The target was an SRPBCC family protein from Bacillaceae.

Target sequence: MIEIKNSVIIHSNKDQVFNYLCDFENFPYWNYSVSKVEKLNKTNNNGYELYGIYRNSSGPRYEEGFIKNLKRGERIVFTINGGWFPYEVEYNLSGKENKIELTNLARLYPNLIKYVPLLLAKNQLKRAVGQNLNVLKETLEQA

Starting antibody Fv, numbered sequentially along each chain: VH: QVQLVQSGAELKKPGASVKLSCKASGYTSTKLTSSWVKQATGQGLEWIGEILLFRGVTYYNEKFKGRATLTADKSTSTAYMELRSLRSEDSAVYFCARLDDDTEDTIWGTGTTVTVSS VL: DIQMTQSPSSLSASVGDRVTITCKASDHLVFGLAWYQQKPGQAPRLLISGFGGLGTGVPSRFSGSGTGKDYTLTISSLQPEDFATYYCQQYMSIPDTFGGGTKVEIK

Here is the predicted structure of the unmutated complex.
């Protein structure tokens, strides 16, 4: 397992930040490599609605995933049965009105073949996620 | 184990269309991308595009957008490439390739020769 | 588009030589740079996957290395069956692009 953490301060309403994040179909608007996210109108074995994720730049062309709202307003987990490797992205929201700390914690579960290349790319992945969080911040602060 | 069987050689006149096929045998993966690659005689490899076999989503090299159409029949594990408005520079060997994103195994077909002559 | 600049375009080597072939990407790749071998009249064969693993049935004398923009295929001890043309491919970003190829010839 490889773990990557990023944080950003968002000057916006906590509920607004949470509601924007939990709509998986918003991801193309702030994630550089994601071109589309769509509901698949089916569920996994645990009853979570499945989404298809499409890319046109960095990453696999197609992945499937689902969302858990582990604590409404505060914690969301995206579980991705990814095209190259499984991963989870956990978002935590904390802080006061108009000063929300958003933490992104990515957990990557590569097989043995993919582990070393992914570890060598860790800093590049951290920077890419950080850039995406900055776009998210700008998007939400302009609303 | 997995073999890609490509359709036979094609002789075409300028302005015609050609539709090439690529069928997998022994296929077991559910996450497939079927790619098409051009190689003119004595030249390198040029990516035409790909289709996500079970989702039907296509991606094209801009050079071929508007002339190439990728389709698939997932019930027969067959991918198709149609190339329209053929010109002499379209004479090449056309390979199909299947990439499994989970295993990163890439299997190539033996190629289909397309000849475009007046 | 990410261009792949492959060098050298050709080389001559003897059996037993250590051979290196390079590909330079015009932008950073995270993953998805593969290496292929192609003999005349044949389809390409996967040598090194996009994460650096050996393809099925590929001898351990082949290895891939590199990060970001600079990637290298190494043949540690050239064998008679290794005389072929070699290509890199990036499939990280659309459109997929290939290097121009490296023809390895017997000296």
């Amino acid at each position: 397992m490889i773990e990557i953490k990023n944080s950003v301060i968002i000057h916006s309403n906590k509920d607004q930040v949470f509601n924007y994040l939990c709509d998986f179909e918003n991801f193309p608007y702030w994630n550089y490599s994601v071109s589309k996210v769509e509901k698949l109108n089916k569920t996994n074995n645990n009853g979570y609605e499945l989404y298809g994720i499409y890319r046109n730049s960095s990453g696999p062309r197609y992945e499937e995933g689902f969302i858990k709202n582990l604590k409404r307003g505060e914690r969301i987990v995206f579980t991705i049965n990814g095209g190259w490797f499984p991963y989870e992205v956990e978002y935590n929201l904390s802080g006061k009105e108009n000063k929300i700390e958003l933490t992104n914690l990515a957990r990557l579960y590569p097989n043995l073949i993919k582990y070393v290349p992914l570890l060598l790319a860790k800093n590049q992945l951290k920077r890419a996620v950080g850039q995406n969080l900055n776009v998210l911040k700008e998007t939400l602060e302009q609303a | 184990q997995v073999q890609l069987v490509q359709s036979g050689a094609e002789l075409k006149k300028p302005g015609a269309s050609v539709k090439l096929s690529c069928k997998a045998s022994g296929y077991t993966s559910t996450k497939l991308t079927s790619s098409w690659v051009k190689q003119a005689t004595g030249q390198g490899l040029e990516w035409i595009g790909e289709i996500l076999l079970f989702r039907g989503v296509t991606y094209y090299n801009e050079k071929f957008k508007g002339r190439a159409t990728l389709t698939a029949d997932k019930s027969t594990s067959t991918a198709y490439m149609e190339l329209r408005s053929l010109r002499s520079e379209d004479s090449a060997v056309y390979f199909c390739a299947r990439l499994d994103d989970d295993t990163e195994d890439t299997i190539w077909g033996t190629g289909t020769t397309v000849t475009v002559s007046s | 588009d990410i261009q792949m600049t492959q060098s050298p375009s050709s080389l001559s080597a003897s059996v037993g030589d250590r051979v290196t072939i390079t590909c330079k990407a015009s932008d950073h790749l995270v993953f998805g740079l593969a290496w292929y071998q192609q003999k005349p009249g044949q389809a390409p064969r996967l040598l090194i996957s996009g994460f650096g693993g050996l393809g099925t049935g590929v001898p351990s004398r082949f290895s891939g290395s590199g990060t970001g923009k600079d990637y290298t295929l190494t043949i540690s001890s050239l064998q008679p069956e290794d005389f072929a043309t070699y290509y890199c491919q990036q499939y990280m970003s659309i459109p997929d692009t290939f290097g121009g190829g490296t023809k390895v010839e017997i000296k």

All structures and binding outcomes here came from computed predictions, not measurements.

Mutant 1 combined light-chain Leu29→Asn and Phe51→His. Leu29 had grazed the target's Gln124, while Phe51 had packed on its Trp84 and Lys114. Predicted binding trailed far behind that of the starting design, which remained the current lead. The antibody adopted a different pose, with Asn29 making no steady contact and His51 lying against target Arg55, Ser57, Ser58 and Arg61, hydrogen-bonded to the Gly59 backbone. Losing a hydrophobic ring beside Trp84 may have unseated the original pose.

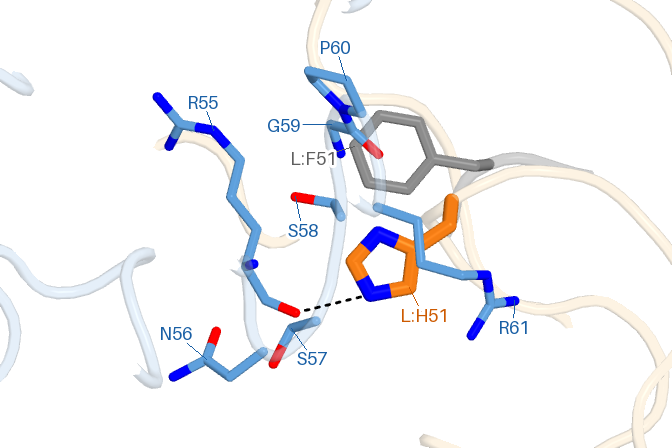
Light-chain Phe51→His near target Arg55 through Arg61, with the old binder laid onto the new pose, the old side chain gray, the new one orange and target residues blue. These views use one predicted model apiece and draw its polar contacts as dashes; the text goes by what most predictions agree on, which may be fewer bonds.

Mutant 2 carried heavy-chain Leu52→Ile and light-chain Gly52→Phe. Leu52 had rested on target Tyr54 and Tyr62; Gly52 had no steady partner. The predicted consequence was stronger binding, and this became the current lead. Ile52 kept both tyrosine contacts, while Phe52 reached Pro117 on a target helix. Rings pack well against proline, so the added nonpolar contact was a plausible source of the gain, though neither substitution was tested alone.

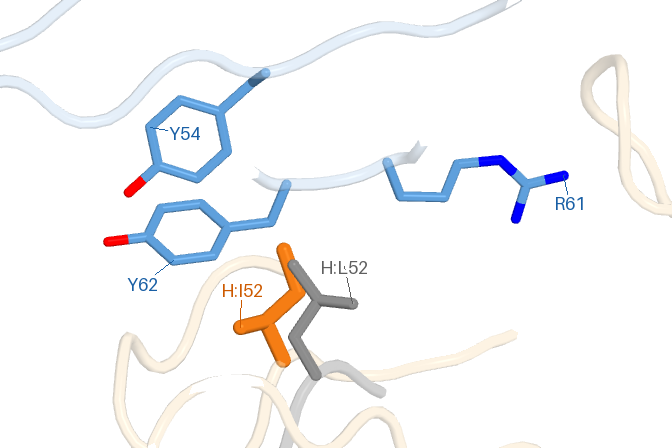
Heavy-chain Leu52→Ile beside target Tyr54, Arg61 and Tyr62.

Mutant 3 paired light-chain Gly53→Pro and Ile94→Leu. Gly53 had made no steady contact, whereas Ile94 had packed on target Asn56 and Arg61 and shared a backbone hydrogen bond with Asn56. Modelled binding dropped sharply, and the pair was discarded. Leu94 kept those interactions and Pro53 found no partner, although light-chain Ser93 lost target Ser57. The contacts explained little; proline may have strained its loop.

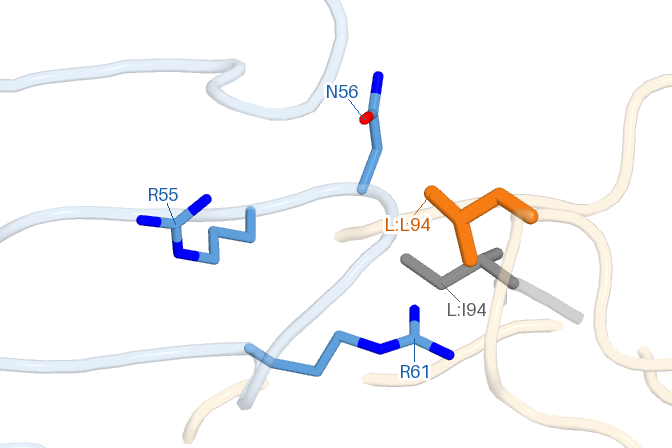
Light-chain Ile94→Leu beside target Arg55, Asn56 and Arg61.

Mutant 4 introduced heavy-chain Val57→Tyr and Asp101→Asn with light-chain Ile94→Val. Val57 had packed on target Tyr54, Asp101 had brushed Gly83, and Ile94 had held Asn56 and Arg61. Predicted binding improved, and all three passed into the current lead. Tyr57 spanned target Lys36 and Tyr54, Asn101 lightly touched several residues around Arg61 and Trp84, and Val94 preserved the isoleucine's contacts. The larger ring probably covered the target strands better, but its contribution was not isolated.

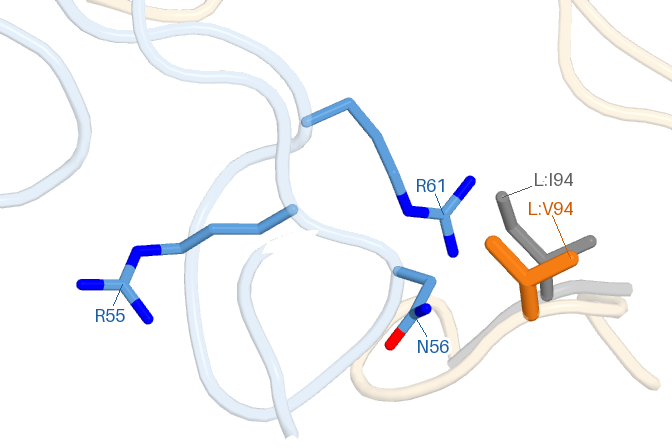
Light-chain Ile94→Val beside target Arg55, Asn56 and Arg61.

Mutant 5 combined heavy-chain Ile52→Glu and light-chain Phe31→Ile. Ile52 had lain on target Tyr54 and Tyr62, and Phe31 among Trp84, Phe85, Pro117 and Leu118. Computed binding fell far short of the current lead's, and both were dropped. The complex could not be modelled reliably, so no new contacts could be assigned. A charge against the tyrosines and a smaller side chain in the hydrophobic cluster were both plausible liabilities.

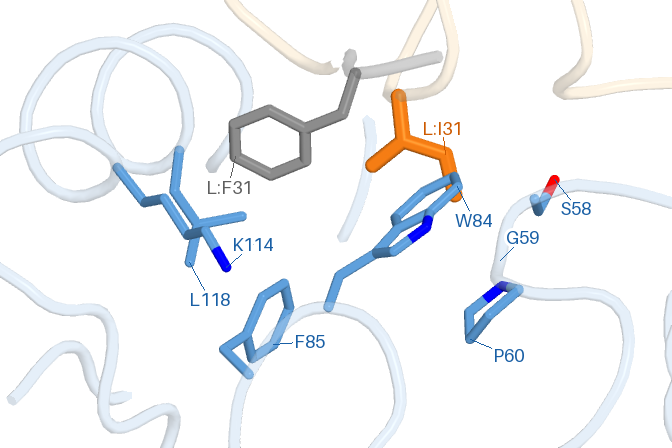
Light-chain Phe31→Ile, laid onto the earlier design's pose, near target Trp84, Phe85, Lys114 and Leu118.

Mutant 6 carried light-chain Tyr91→Val and Val94→Gly. Tyr91 had packed on target Trp84 and hydrogen-bonded to Arg61 through its backbone; Val94 had packed on Asn56 and Arg61. The expected consequence was much weaker binding, so the current lead stood. Val91 only grazed Trp84 and lacked the Arg61 bond, while Gly94 retained just the backbone bond to Asn56. Shrinking both side chains probably left this CDR-L3 loop poorly packed and more flexible.

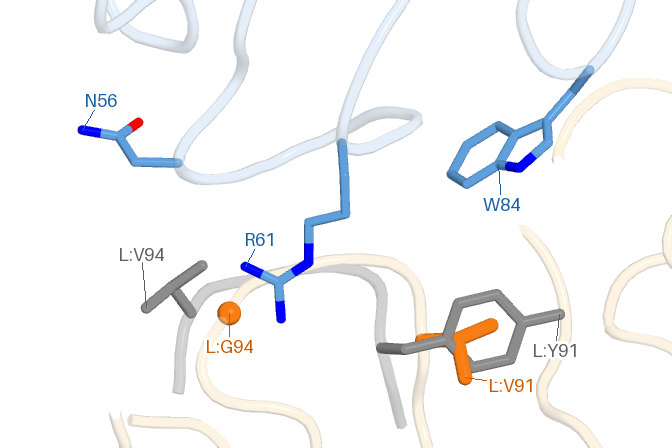
Light-chain Val94→Gly and Tyr91→Val beside target Asn56, Arg61 and Trp84.

Mutant 7 paired heavy-chain Arg55→Leu with light-chain Val30→Leu. Arg55 had formed a salt bridge with target Glu38, hydrogen-bonded to Tyr54 and packed on Tyr54 and Tyr62. Val30 had rested on Ala121. Predicted binding dropped steeply, and neither was kept. The pose shifted, with Leu30 now on Trp84 and Leu55 retaining only the tyrosine packing. Leucine could mimic arginine's aliphatic stem but not its charged tip, which may have helped position the antibody.

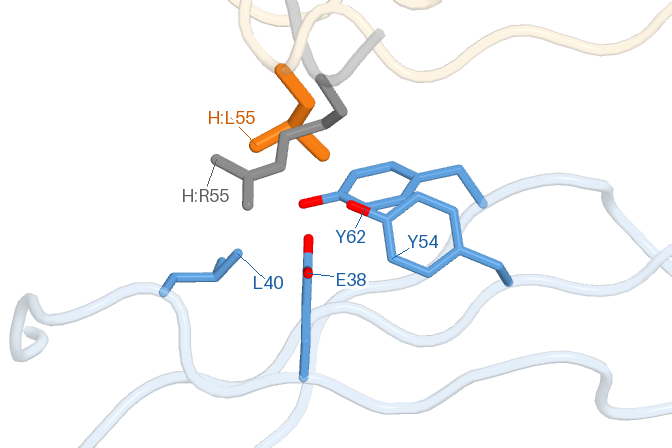
Heavy-chain Arg55→Leu beside target Glu38, Leu40, Tyr54 and Tyr62.

Mutant 8 introduced heavy-chain Tyr59→Asp and light-chain Asp96→Glu. Tyr59 had packed on target Arg55, Asn56 and Arg61 and hydrogen-bonded to the backbones of both arginines; Asp96 had formed a salt bridge with Arg61. Modelled binding deteriorated, leaving the current lead in place. Glu96 kept the bridge, but Asp59 barely reached Asn56. The likelier cost was the lost tyrosine, whose reach and ring a short carboxylate could not replace.

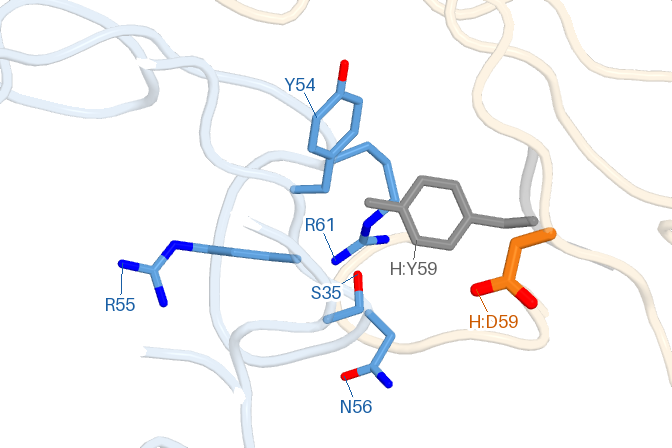
Heavy-chain Tyr59→Asp beside target Tyr54, Arg55, Asn56 and Arg61.

Mutant 9 combined heavy-chain Asp105→Leu and Thr106→Gln, at CDR-H3 positions with no steady target contact. Predicted binding resembled that of the current lead, which was retained. Neither new side chain engaged the target, and contacts elsewhere changed little. These positions probably tolerated the change because they lay outside the interface.

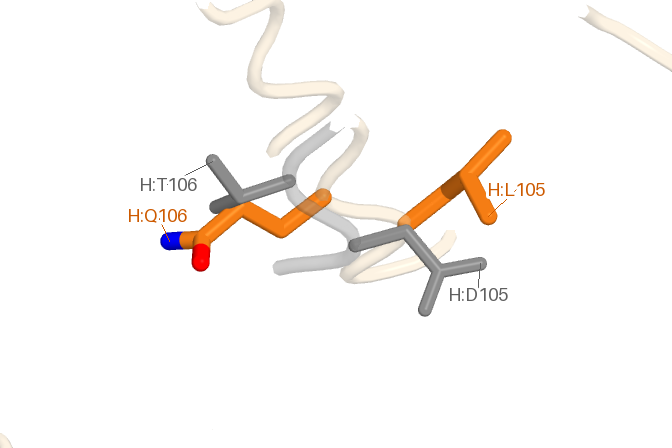
Heavy-chain Asp105→Leu and Thr106→Gln, with no target residue close enough to be drawn.

Mutant 10 carried heavy-chain Ile52→Arg with light-chain Phe51→Leu and Tyr91→Gln. Ile52 had packed on target Tyr54 and Tyr62, Phe51 on Trp84 and Lys114, and Tyr91 on Trp84. The computed consequence was greatly weakened binding, and the set was rejected. Arg52 still lay on both tyrosines, but neighboring heavy-chain Arg55 lost its Tyr54 hydrogen bond and Tyr62 packing. Leu51 had no steady contact, and Gln91 kept only the backbone bond to target Arg61. Stripping two rings from Trp84 probably contributed.

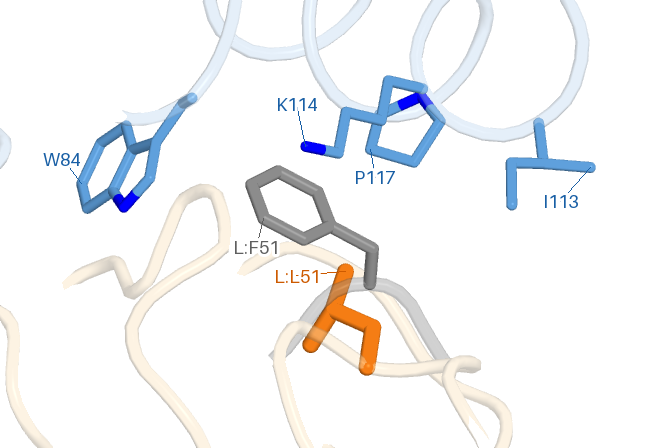
Light-chain Phe51→Leu near target Trp84, Ile113, Lys114 and Pro117.

Mutant 11 paired light-chain Met92→Tyr with Asp96→Glu. Met92 had packed on target Ser58 and Trp84, sharing a backbone hydrogen bond with Ser58; Asp96 had paired with Arg61. Predicted binding rose, making this the current lead. Tyr92 kept the methionine's contacts and added another hydrogen bond to Ser58 and one from its backbone to Arg61. Glu96 maintained its salt bridge, while heavy-chain Glu50 lost its own to Arg61 and heavy-chain Ile52 gained packing there. Tyrosine's ring and hydroxyl seemed suited to this partly aromatic, partly polar site, though Glu96 may also have helped.

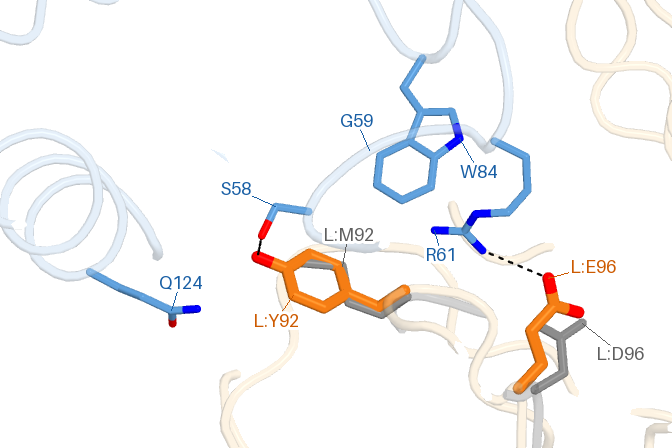
Light-chain Met92→Tyr and Asp96→Glu beside target Ser58, Gly59, Arg61 and Trp84.

Mutant 12 introduced light-chain Tyr92→Ser and Val94→Gln. Tyr92 had engaged target Ser58, Arg61 and Trp84, and Val94 had packed on Asn56 and Arg61. Expected binding deteriorated markedly, and both were discarded. Ser92 retained only the backbone bond to Ser58, and Gln94 held Asn56 but lost Arg61. Heavy-chain Glu104 also lost a salt bridge to target Lys114. The surviving backbone bonds apparently could not make up for the missing side-chain packing.

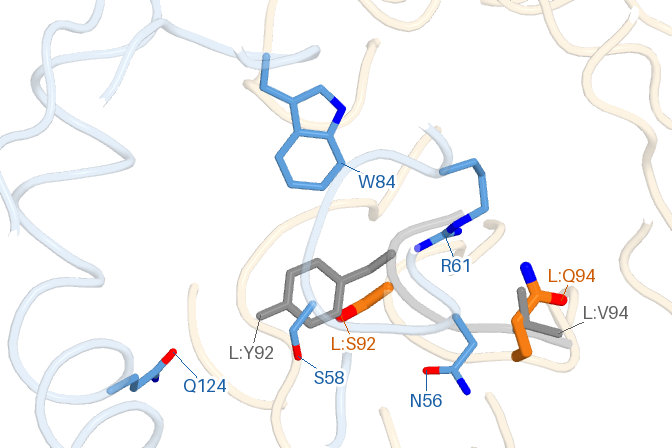
Light-chain Tyr92→Ser and Val94→Gln beside target Asn56, Ser58, Arg61 and Trp84.

Mutant 13 combined heavy-chain Tyr59→Asp and light-chain Val94→Glu. Both original residues had packed on target Asn56 and Arg61, with Tyr59 also bonding to the Arg55 and Arg61 backbones. Predicted binding lagged far behind that of the current lead, which stayed. Asp59 made no steady contact. Glu94 kept the valine's contacts and formed a salt bridge with Arg61, as did heavy-chain Glu50. Extra charge pairing did not rescue the design, perhaps because it crowded acids around one arginine while the tyrosine's support was gone.

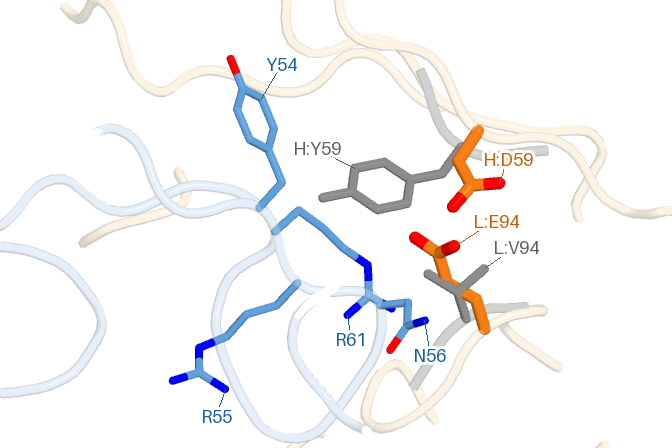
Light-chain Val94→Glu and heavy-chain Tyr59→Asp beside target Tyr54, Arg55, Asn56 and Arg61.

Mutant 14 carried heavy-chain Tyr57→Val and Glu104→Trp. Tyr57 had covered target Lys36 and Tyr54, and Glu104 had paired with Lys114. The modelled consequence was far weaker binding, so neither was adopted. Val57 reached only Tyr54, Trp104 packed on Lys114 with no salt bridge, and heavy-chain Ile52 lost Tyr54 and Arg61. Reduced strand coverage and the missing charge pair could each have mattered.

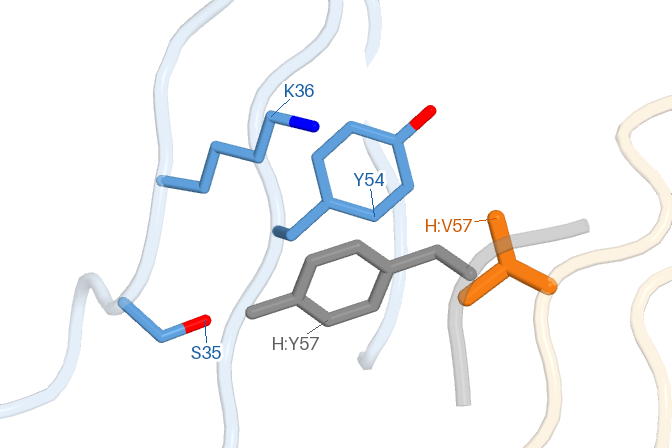
Heavy-chain Tyr57→Val beside target Ser35, Lys36 and Tyr54.

Mutant 15 paired heavy-chain Ile52→Thr with Tyr57→Asp. Ile52 had packed on target Tyr54, Arg61 and Tyr62, and Tyr57 on Lys36 and Tyr54. Computed binding dropped substantially, and the current lead was unchanged. Thr52 merely brushed Arg61, while Asp57 touched Tyr54 without forming a salt bridge to Lys36. Two smaller, polar side chains probably left the target's tyrosines poorly covered.

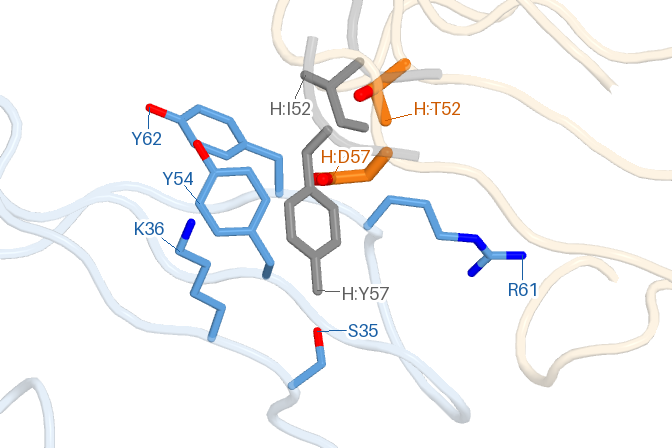
Heavy-chain Ile52→Thr and Tyr57→Asp near target Lys36, Tyr54, Arg61 and Tyr62.

Mutant 16 introduced heavy-chain Tyr57→Gly and light-chain Tyr92→Trp. Tyr57 had lain on target Lys36 and Tyr54; Tyr92 had packed on Ser58 and Trp84 and hydrogen-bonded to Ser58 and Arg61. Predicted binding deteriorated severely, and the pair was set aside. Gly57 scarcely touched Tyr54. Trp92 kept the packing and the Arg61 bond, but traded the Ser58 bonds for a backbone bond to Gly59. The gap at position 57 was a likely cause, leaving tryptophan's own effect uncertain.

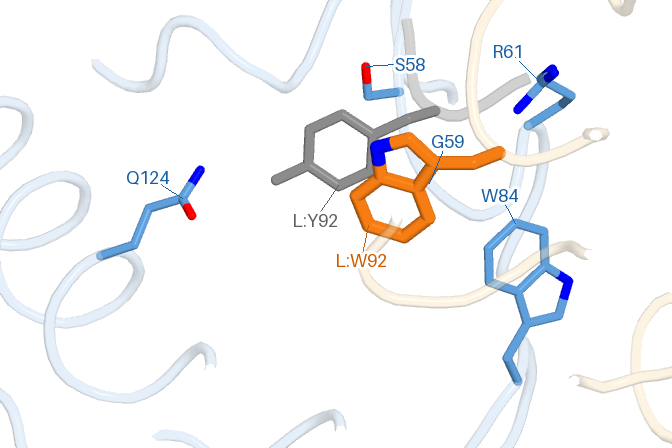
Light-chain Tyr92→Trp beside target Ser58, Gly59, Arg61 and Trp84.

Mutant 17 combined heavy-chain Tyr57→Arg and light-chain His28→Ser. Tyr57 had packed on target Lys36 and Tyr54, and His28 on Gln124. Modelled binding trailed the current lead's by a wide margin, and neither was kept. Arg57 preserved the packing and hydrogen-bonded to Ser35, but brought a positive charge close to Lys36. Ser28 only grazed Gln124, and light-chain Val30 and Phe31 lost Ala121 and Pro117, respectively. Charge repulsion and looser helix packing may both have contributed.

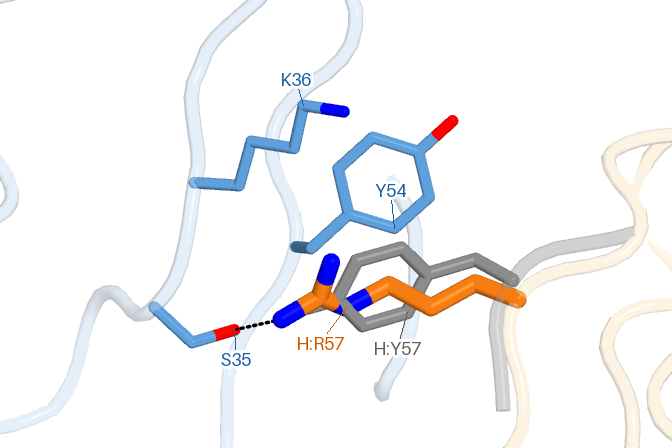
Heavy-chain Tyr57→Arg beside target Ser35, Lys36 and Tyr54.

The best design overall was mutant 11, with a confidently modelled interface and predicted binding far above the start's. It carried heavy-chain Leu52→Ile, Val57→Tyr and Asp101→Asn, and light-chain Gly52→Phe, Met92→Tyr, Ile94→Val and Asp96→Glu.

Final sequence: VH: QVQLVQSGAELKKPGASVKLSCKASGYTSTKLTSSWVKQATGQGLEWIGEIILFRGYTYYNEKFKGRATLTADKSTSTAYMELRSLRSEDSAVYFCARLDNDTEDTIWGTGTTVTVSS VL: DIQMTQSPSSLSASVGDRVTITCKASDHLVFGLAWYQQKPGQAPRLLISGFFGLGTGVPSRFSGSGTGKDYTLTISSLQPEDFATYYCQQYYSVPETFGGGTKVEIK

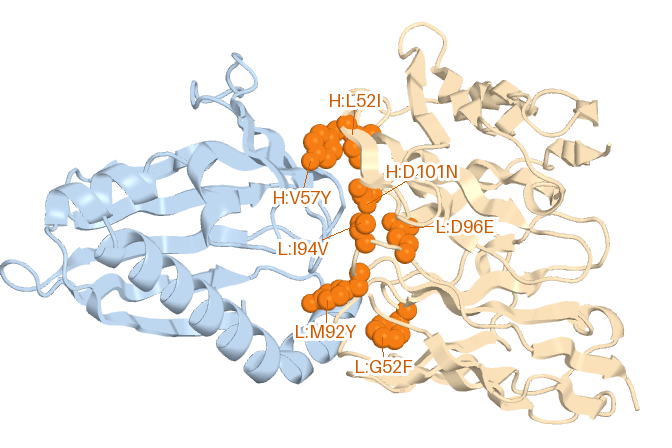
The whole final complex, with the target pale blue, the binder pale orange and side chains differing from the start as orange spheres.

Because substitutions always came in groups, preferences at single positions remained inferences. Around target Trp84 and the helix bearing Lys114 and Pro117, the predictions favored aromatic side chains: light-chain Phe31, Phe51, Phe52, Tyr91 and Tyr92. Over target Tyr54, Tyr62 and Lys36, they favored a branched hydrophobic residue at heavy-chain 52 and a large uncharged ring at heavy-chain 57. Along the target loop from Asn56 to Arg61, they favored heavy-chain Tyr59 and light-chain Tyr92 for combined packing and hydrogen bonding, with valine or isoleucine at light-chain 94. Three salt bridges completed the favored arrangement: heavy-chain Arg55 to target Glu38, heavy-chain Glu104 to Lys114, and light-chain Glu96 to Arg61.

The predictions disfavored designs that shrank the interface aromatics, put charged or polar residues at heavy-chain 52, placed a positive charge beside target Lys36, or gave up packing for more acids around Arg61. Proline at light-chain 53 was also suspect, whereas heavy-chain 105 and 106 appeared tolerant of change.